# A helical minibinder against a Methanothrix oxidoreductase

The target is a nitroreductase family deazaflavin-dependent oxidoreductase from Methanothrix.

Target sequence: MNARIYRLFFRLLNSLFILPAFRTGLGRIVSNPVTGRVMVLILKGRRTGRTRYTPVGYATMNGRIYCYRGGRSRGAWYLNLLAEPRLEIMLPEGRIRGCAEVVTDEEEKFTALRKILKNGGLSGLVYGFNPWTVEEGVLRERMRGVKVVRITPSSPIPRDR

Starting binder: NLRRFLRIIRKFFRNFLKDIRKVIKSSKSGEESSEEIDFYHELFQQMLTAYFIVEIIEKISEQ

Predicted structure:
Amino acid sequence: MNARIYRLFFRLLNSLFILPAFRTGLGRIVSNPVTGRVMVLILKGRRTGRTRYTPVGYATMNGRIYCYRGGRSRGAWYLNLLAEPRLEIMLPEGRIRGCAEVVTDEEEKFTALRKILKNGGLSGLVYGFNPWTVEEGVLRERMRGVKVVRITPSSPIPRDR
Amino acid sequence: NLRRFLRIIRKFFRNFLKDIRKVIKSSKSGEESSEEIDFYHELFQQMLTAYFIVEIIEKISEQ
Repeated sequence: MNARIYRLFFRLLNSLFILPAFRTGLGRIVSNPVTGRVMVLILKGRRTGRTRYTPVGYATMNGRIYCYRGGRSRGAWYLNLLAEPRLEIMLPEGRIRGCAEVVTDEEEKFTALRKILKNGGLSGLVYGFNPWTVEEGVLRERMRGVKVVRITPSSPIPRDR
Repeated sequence: NLRRFLRIIRKFFRNFLKDIRKVIKSSKSGEESSEEIDFYHELFQQMLTAYFIVEIIEKISEQ
């Protein structure tokens, strides 16, 4: 496995394709249920102070935005978010500000997680289960250690997704 | 040129998909989430989004 090469290549792809699409107003096209509903986190690097742009899958619930980090992932974006929870995000609909919190309630956590996975389109195949039909106990076991983040926007988001 | 660049990216995606197929088979065997599964999920999500954009650009460039 060439993990370093993959990290470099996908960093390039984000800069050349994903970020420009969101900056030019094409987010509604490239973020969709088939390839996955995606937003871009705009974070301050905790060590460098430099702005980081990280595409992540997401869902909205009760006017709040949810994303997650896999249980074994190092998740540099997650660490940056813990260090500075106020952030900007690029939704397909536009750019907003919000404040992030880690979800501690187990029922809220897995309800949001299932909705995020349902929004992931084909990306969910990597986990080896169908998020629409998977039994709740199986989901919790397969996703043990997951961290779910809730972002409370400073202004209302246009619609639930 | 643009078409050649896009074809290089698509070739890279095809090779990456071979690795994804292996990870999918491994995860179906009931293995717990691992650092490798989480790593490939994050990249696969980005690949799917970028692939869609690449297809749109290529279609426009054919006109």

The structures here are computed rather than measured, and every effect on binding is likewise a prediction.

The binder lays two helices against the target. Helix 1 presents mostly hydrophobic side chains to a target helix bearing Tyr6, Phe9, Phe10, Leu13 and Phe17, and its far end reaches target Val126. Helix 2 runs from the target's Gly70–Arg72 loop, past Ser123 and Tyr127, to Val30 and Thr35. Each design below is made from the best so far, called the working design, and compared with it.

## 1. Phe52Gln

Binder Phe52, in helix 2, rests against target Ile29, Val30 and Thr35. The model predicts greatly improved binding for Phe52Gln, which becomes the working design.

The glutamine stays against target Val30 and Thr35 while hydrogen bonding to the Val30 backbone and to Asn32 and Thr35. This partly polar site probably suits an amide better than a bulky ring that cannot satisfy its polar groups.

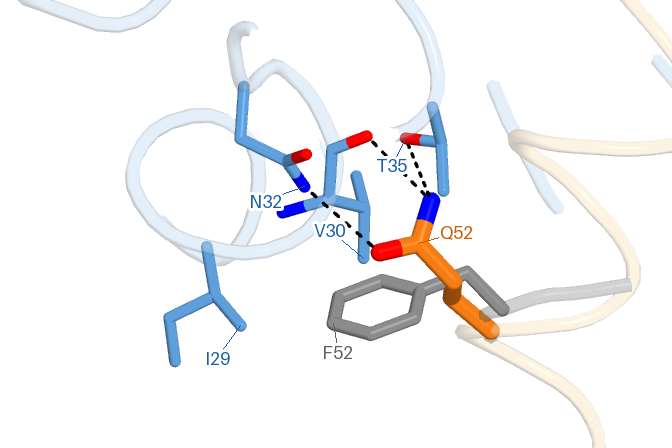
Phe52Gln, with the old side chain gray, the new one orange, and target Ile29, Val30, Asn32 and Thr35 blue. Only one of the repeated predictions is pictured each time, with dashes for its possible hydrogen bonds; some don't hold up in repeat predictions, and the text doesn't count them.

## 2. Glu35Lys + Leu43Val + Gln52Phe

In helix 2, Glu35 touches target Arg72, Leu43 meets target Tyr6 and Phe10, and Gln52 makes the bonds just described. This variant looks like a far worse binder in prediction and is set aside.

The binder shifts position. Lys35 still touches target Arg72, but Val43 only grazes target Tyr6, and Phe52 keeps only target Thr35. Reversing the previous edit probably explains much of the loss, and the shorter side chain at 43 may add to it.

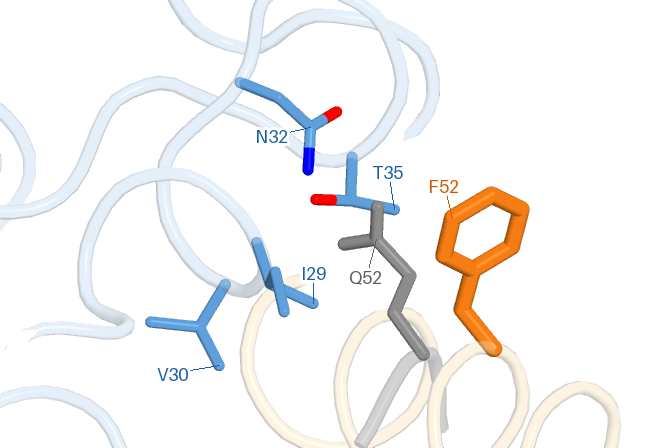
Gln52Phe beside target Ile29, Val30, Asn32 and Thr35.

## 3. Glu32Val

Glu32 lies in a binder loop and has no lasting contact with the target. The predicted effect of Glu32Val on binding is neutral, and the working design stands.

Valine also finds no steady partner, which likely explains why removing the charge matters so little.

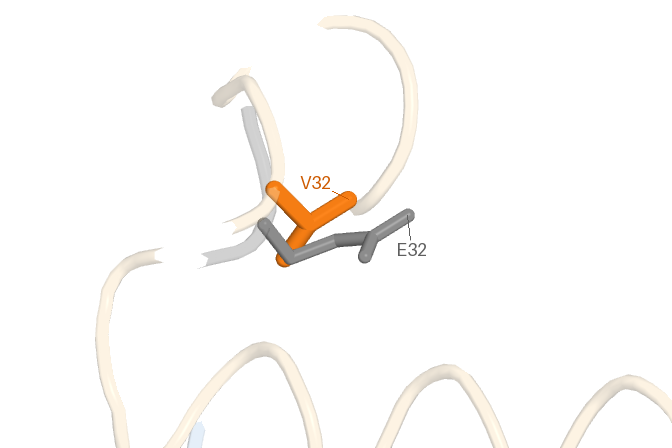
Glu32Val, with no target residue near enough to be drawn.

## 4. Glu32Val + Leu43Phe + Ala50Ile

The loop edit returns with two in helix 2, where Leu43 touches target Tyr6 and Phe10, and Ala50 touches target Ile18. The change seems to help predicted binding, and all three edits enter the working design.

Phe43 adds target Arg7 to its neighbors, Ile50 spans target Phe10, Leu13, Phe17 and Ile18, and Val32 remains free. Fuller coverage of this hydrophobic face is the likely benefit, though neither larger side chain can be credited alone.

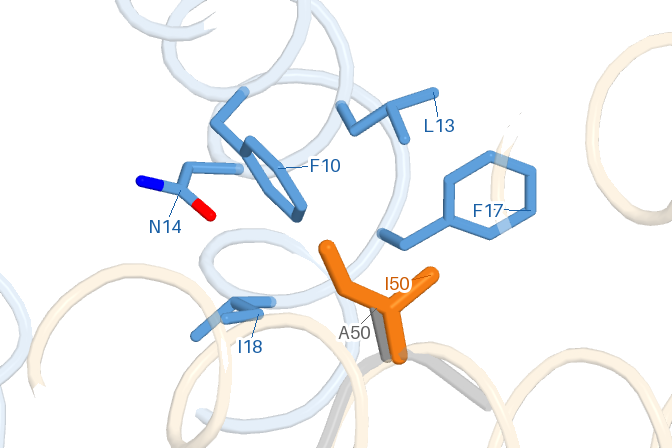
Ala50Ile among target Phe10, Leu13, Asn14, Phe17 and Ile18.

## 5. Ile9Val + Ile24Leu + Leu48Tyr

In helix 1, Ile9 meets target Leu13 and Phe17, and Ile24 meets target Leu125 and Val126. In helix 2, Leu48 lies on target Leu122 and Ser123. The computed consequence is greatly weakened binding, and the edits are dropped.

Val9 loses target Phe17, Leu24 loses target Leu125, and Tyr48 touches target Thr35 in place of the leucine's partners. Thinner packing along helix 1, an oversized ring at 48, or both may be responsible.

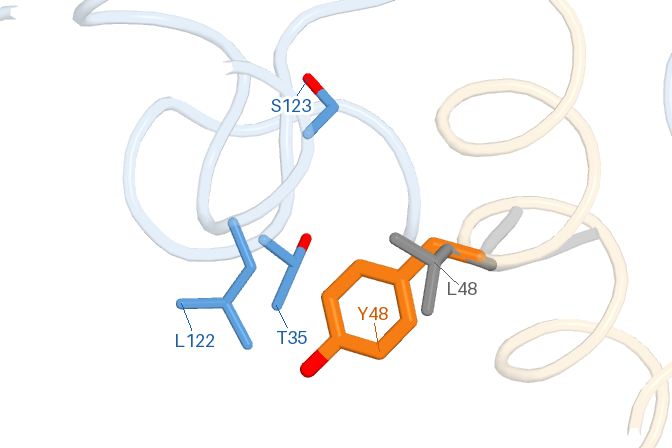
Leu48Tyr with target Thr35, Leu122 and Ser123.

## 6. Ile20Leu + Ser34Gln + Gln45Leu

Binder Ile20 touches target Val126, and Ser34 brushes target Arg72. Binder Gln45 sits against target Val38 and Ser123 and hydrogen bonds to the Gly57 backbone. The model reports essentially unaltered binding, so the working design stays.

Leu20 keeps its partner, and Gln34 reaches target Met143. Leu45 gives up the hydrogen bond but fits against target Gly36, Val38 and Ser123, so nonpolar contact may compensate.

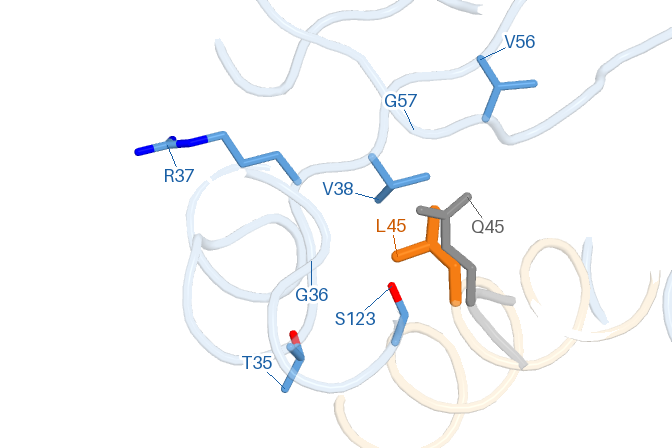
Gln45Leu near target Gly36, Val38, Gly57 and Ser123.

## 7. Phe39Glu

Phe39, in helix 2, covers target Ala3, Tyr6 and Arg7. The modeled variant looks like neither a better nor a worse binder and is not kept.

Glu39 forms a salt bridge with target Arg7, and binder Glu42 gains one with target Arg69. Charge pairing plausibly offsets the lost aromatic packing.

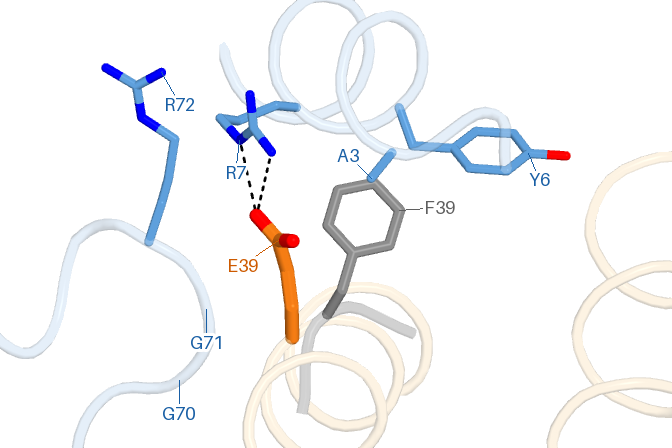
Phe39Glu with target Ala3, Tyr6, Arg7 and Gly70–Arg72.

## 8. Glu35Tyr + Ile37Leu + Gln52Glu

Binder Glu35 skims target Arg72, Ile37 meets target Val126 and Tyr127, and Gln52 bonds to target Val30, Asn32 and Thr35. The expected effect on binding is neutral, and no edit is carried forward.

Tyr35 finds target Arg74, while Leu37 retains only target Tyr127. Glu52 keeps the hydrogen bonds to target Asn32 and Thr35 but loses the one to the Val30 backbone, as suits a carboxylate with no donor. That bond appears dispensable.

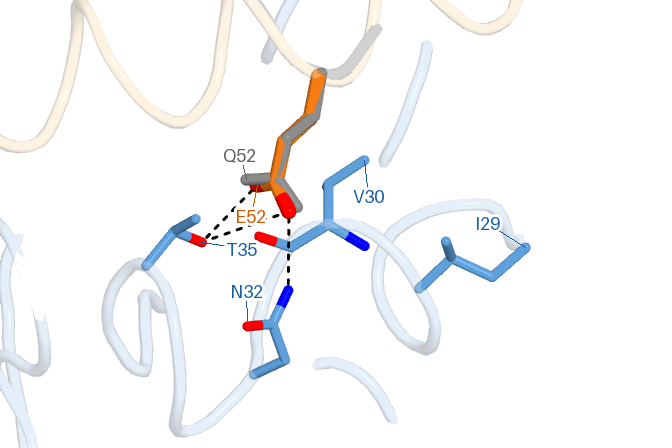
Gln52Glu beside target Ile29, Val30, Asn32 and Thr35.

## 9. Phe39Ala + Leu48Asn + Gln52Ser

These edits replace the ring on target Ala3, Tyr6 and Arg7, the leucine on target Leu122 and Ser123, and the amide bonded to target Val30, Asn32 and Thr35. The change seems to do little to predicted binding and is not adopted.

Ala39 and Asn48 only graze target Arg7 and Thr35, respectively, and Ser52 touches target Val30 without hydrogen bonds. The contacts do not readily explain this tolerance. It suggests that the gain in design 1 owes more to removing phenylalanine than to any particular bond.

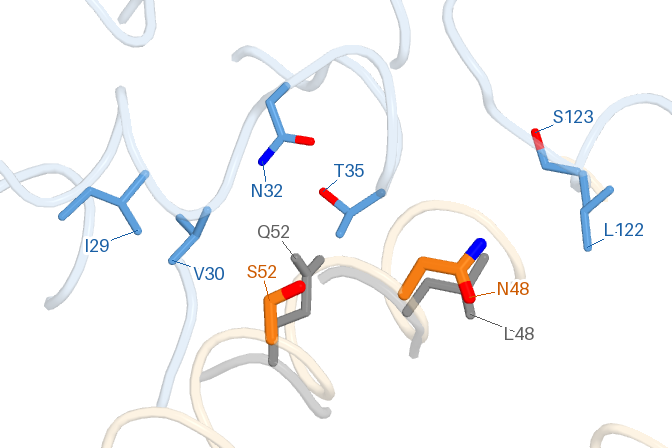
Gln52Ser and Leu48Asn with target Val30, Asn32, Thr35, Leu122 and Ser123.

## 10. Ile24Tyr + Gln45Asn + Met47Leu

Binder Ile24 lies on target Leu125 and Val126, Gln45 reaches target Val38, Gly57 and Ser123, and Met47 touches target Phe10. The predicted consequence is much weaker binding, and the working design is unchanged.

Tyr24 loses target Val126, as do binder Ile20 and Ile37. The shorter Asn45 only hydrogen bonds to target Ser123, while Leu47 keeps target Phe10. Uncovering Val126 and losing reach at binder position 45 are both plausible causes.

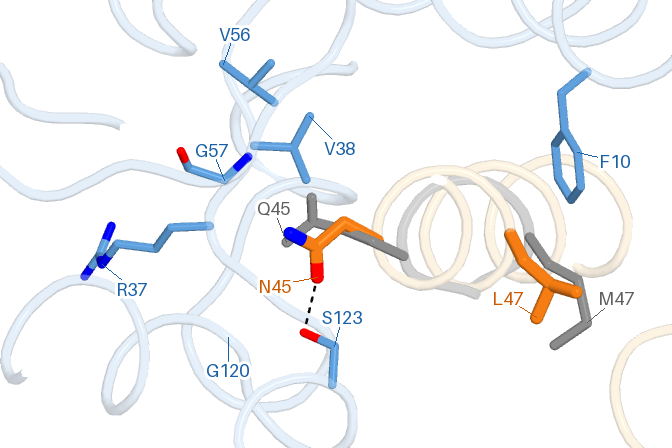
Gln45Asn and Met47Leu with target Phe10, Val38, Gly57 and Ser123.

## 11. Phe5Ile + Ile37Tyr + Ile53Ser

Binder Phe5 meets target Leu16 and Phe17, Ile37 meets target Val126 and Tyr127, and Ile53 nestles among target Phe17, Ile18, Ala21 and Val30. The model gives severely impaired binding, and the edits are discarded.

Ile5 has no stable contact, Ser53 retains only target Phe17, and binder Leu6 loses that ring. Tyr37 touches target Tyr127 and bonds to its backbone, but this probably cannot repay the hydrophobic packing lost around target Phe17.

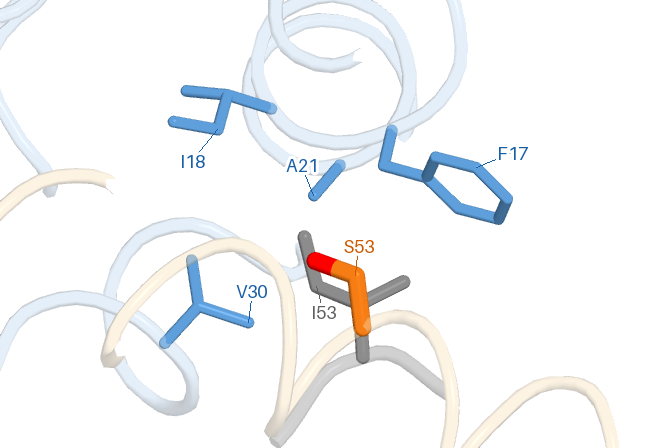
Ile53Ser among target Phe17, Ile18, Ala21 and Val30.

## 12. Tyr40Phe

Tyr40, in helix 2, leans on target Tyr6. In prediction the variant looks about as good a binder as the working design, which stays.

Phe40 keeps target Tyr6 and adds Met1, suggesting that the hydroxyl contributes little.

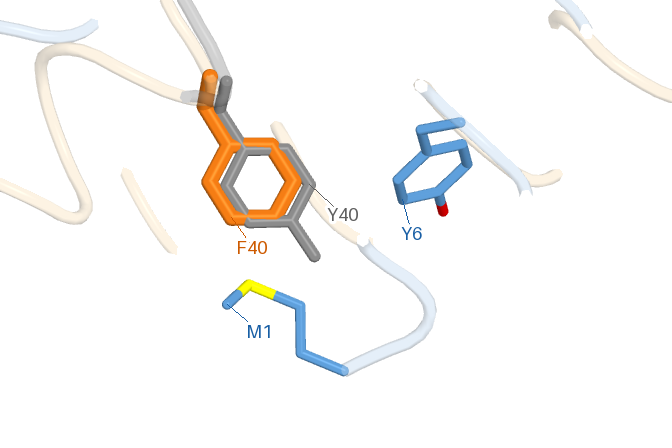
Tyr40Phe beside target Met1 and Tyr6.

## 13. Ile56Leu

Ile56, late in helix 2, touches target Leu26. The computed effect of Ile56Leu on binding is neutral, and isoleucine is retained.

Leu56 leaves target Leu26 and makes only glancing contact with Val30, so the original contact is probably a minor one.

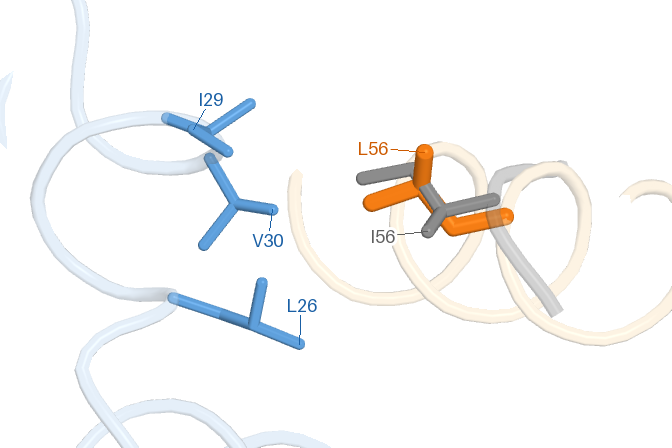
Ile56Leu near target Leu26, Ile29 and Val30.

## 14. Phe16Tyr + Ile37Phe + Asp38Asn

Binder Phe16 contacts target Tyr6 and Phe10, and Ile37 contacts target Val126 and Tyr127. Binder Asp38 rests on target Gly70 and hydrogen bonds to Tyr127 and the Gly71 backbone. The change seems to hurt predicted binding and is left behind.

Tyr16 loses target Phe10, Phe37 scarcely reaches target Val126, and Asn38 keeps only target Gly70. Asp38 loses the same bonds in neutral designs 6, 8 and 13, so poorer packing is the likelier cause.

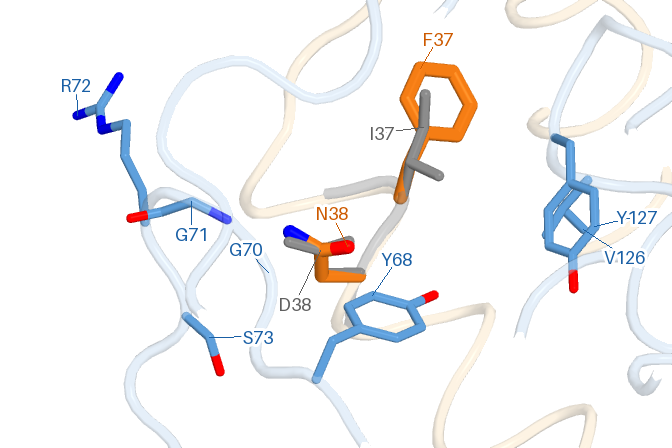
Asp38Asn and Ile37Phe with target Gly70, Gly71, Val126 and Tyr127.

## 15. Phe12Trp + Ser27Gln + Ile50Val

Binder Phe12 sits among target Tyr6, Phe9 and Phe10, and Ser27 bonds to the target backbone at Val126 and Gly128. Binder Ile50 spans target Phe10, Leu13, Phe17 and Ile18. The modeled consequence is weakened binding, so the working design stands.

Trp12 touches target Met1 and Phe9, and Gln27 trades the bond to target Gly128 for packing there and on Tyr127. Val50 loses target Phe10 and Leu13. Binder Phe16 also loses Phe10, so reduced coverage of that ring may explain the decline.

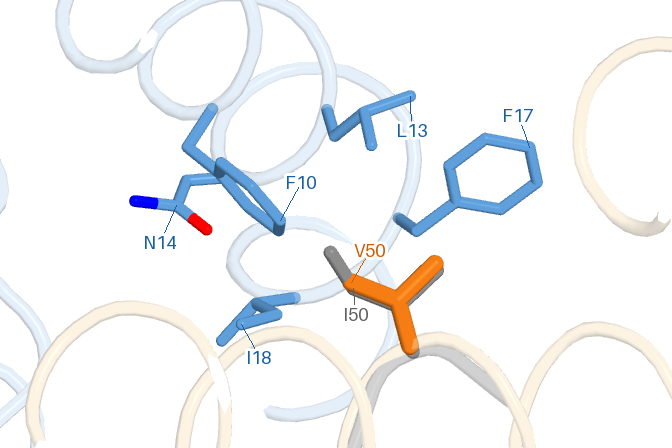
Ile50Val among target Phe10, Leu13, Asn14, Phe17 and Ile18.

## 16. Phe12Leu + Phe16Leu + Phe44Tyr

Binder Phe12 and Phe16 share target Tyr6 and Phe10, with Phe12 also on target Phe9. Binder Phe44 lies on target Ser123 and Val126. The model predicts sharply impaired binding, and the edits are not kept.

Leu12 holds only target Phe9, while binder Leu16 and Tyr44 keep the earlier partners. Leucines may fill the aromatic cluster less well than flat rings, although a cost from the new hydroxyl at 44 cannot be excluded.

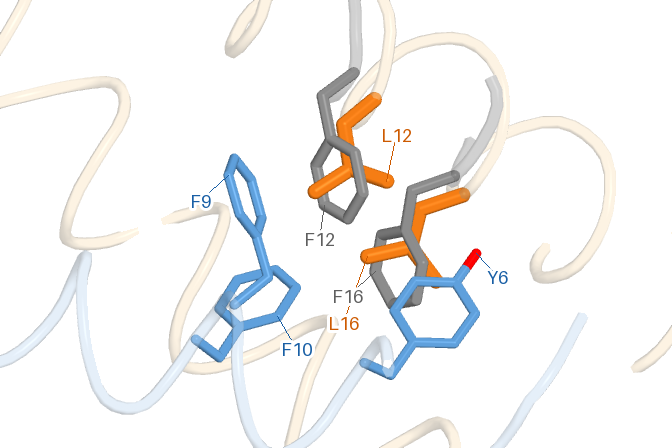
Phe12Leu and Phe16Leu against target Tyr6, Phe9 and Phe10.

## The final design and what the target wants

Design 4 is the best overall and is predicted to bind far better than the start. It carries Glu32Val + Leu43Phe + Ala50Ile + Phe52Gln, and its interface is modeled with confidence.

Final binder: NLRRFLRIIRKFFRNFLKDIRKVIKSSKSGEVSSEEIDFYHEFFQQMLTIYQIVEIIEKISEQ

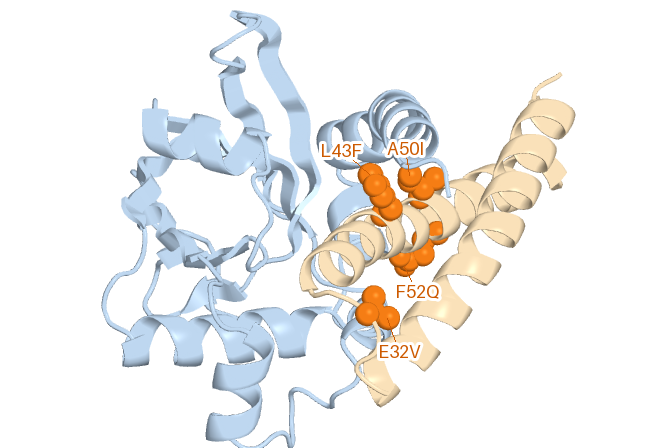
The final complex, with the target pale blue, the binder pale orange and the side chains that differ from the start as orange spheres.

The predictions favor full hydrophobic coverage of the target surface from Tyr6 to Ile18. On the binder, this means phenylalanines at 12, 16 and 43 around target Tyr6 and Phe10, and Phe5, Ile9, Ile50 and Ile53 around target Phe17. A second patch, at target Val126, appears to suit aliphatic side chains at binder positions 20, 24 and 37. These preferences are inferred from combined edits.

The clearest single lesson is at binder position 52, where the predictions strongly favor glutamine over phenylalanine, with glutamate and serine tolerated alongside other edits. Binder position 45 seems to accept glutamine or leucine, both of which reach target Val38, while 32, 39, 40 and 56 tolerate the replacements tried. The predictions argue against restoring phenylalanine at 52, and against combinations that shrink side chains on the main hydrophobic face or put aromatic rings at 24, 37 or 48.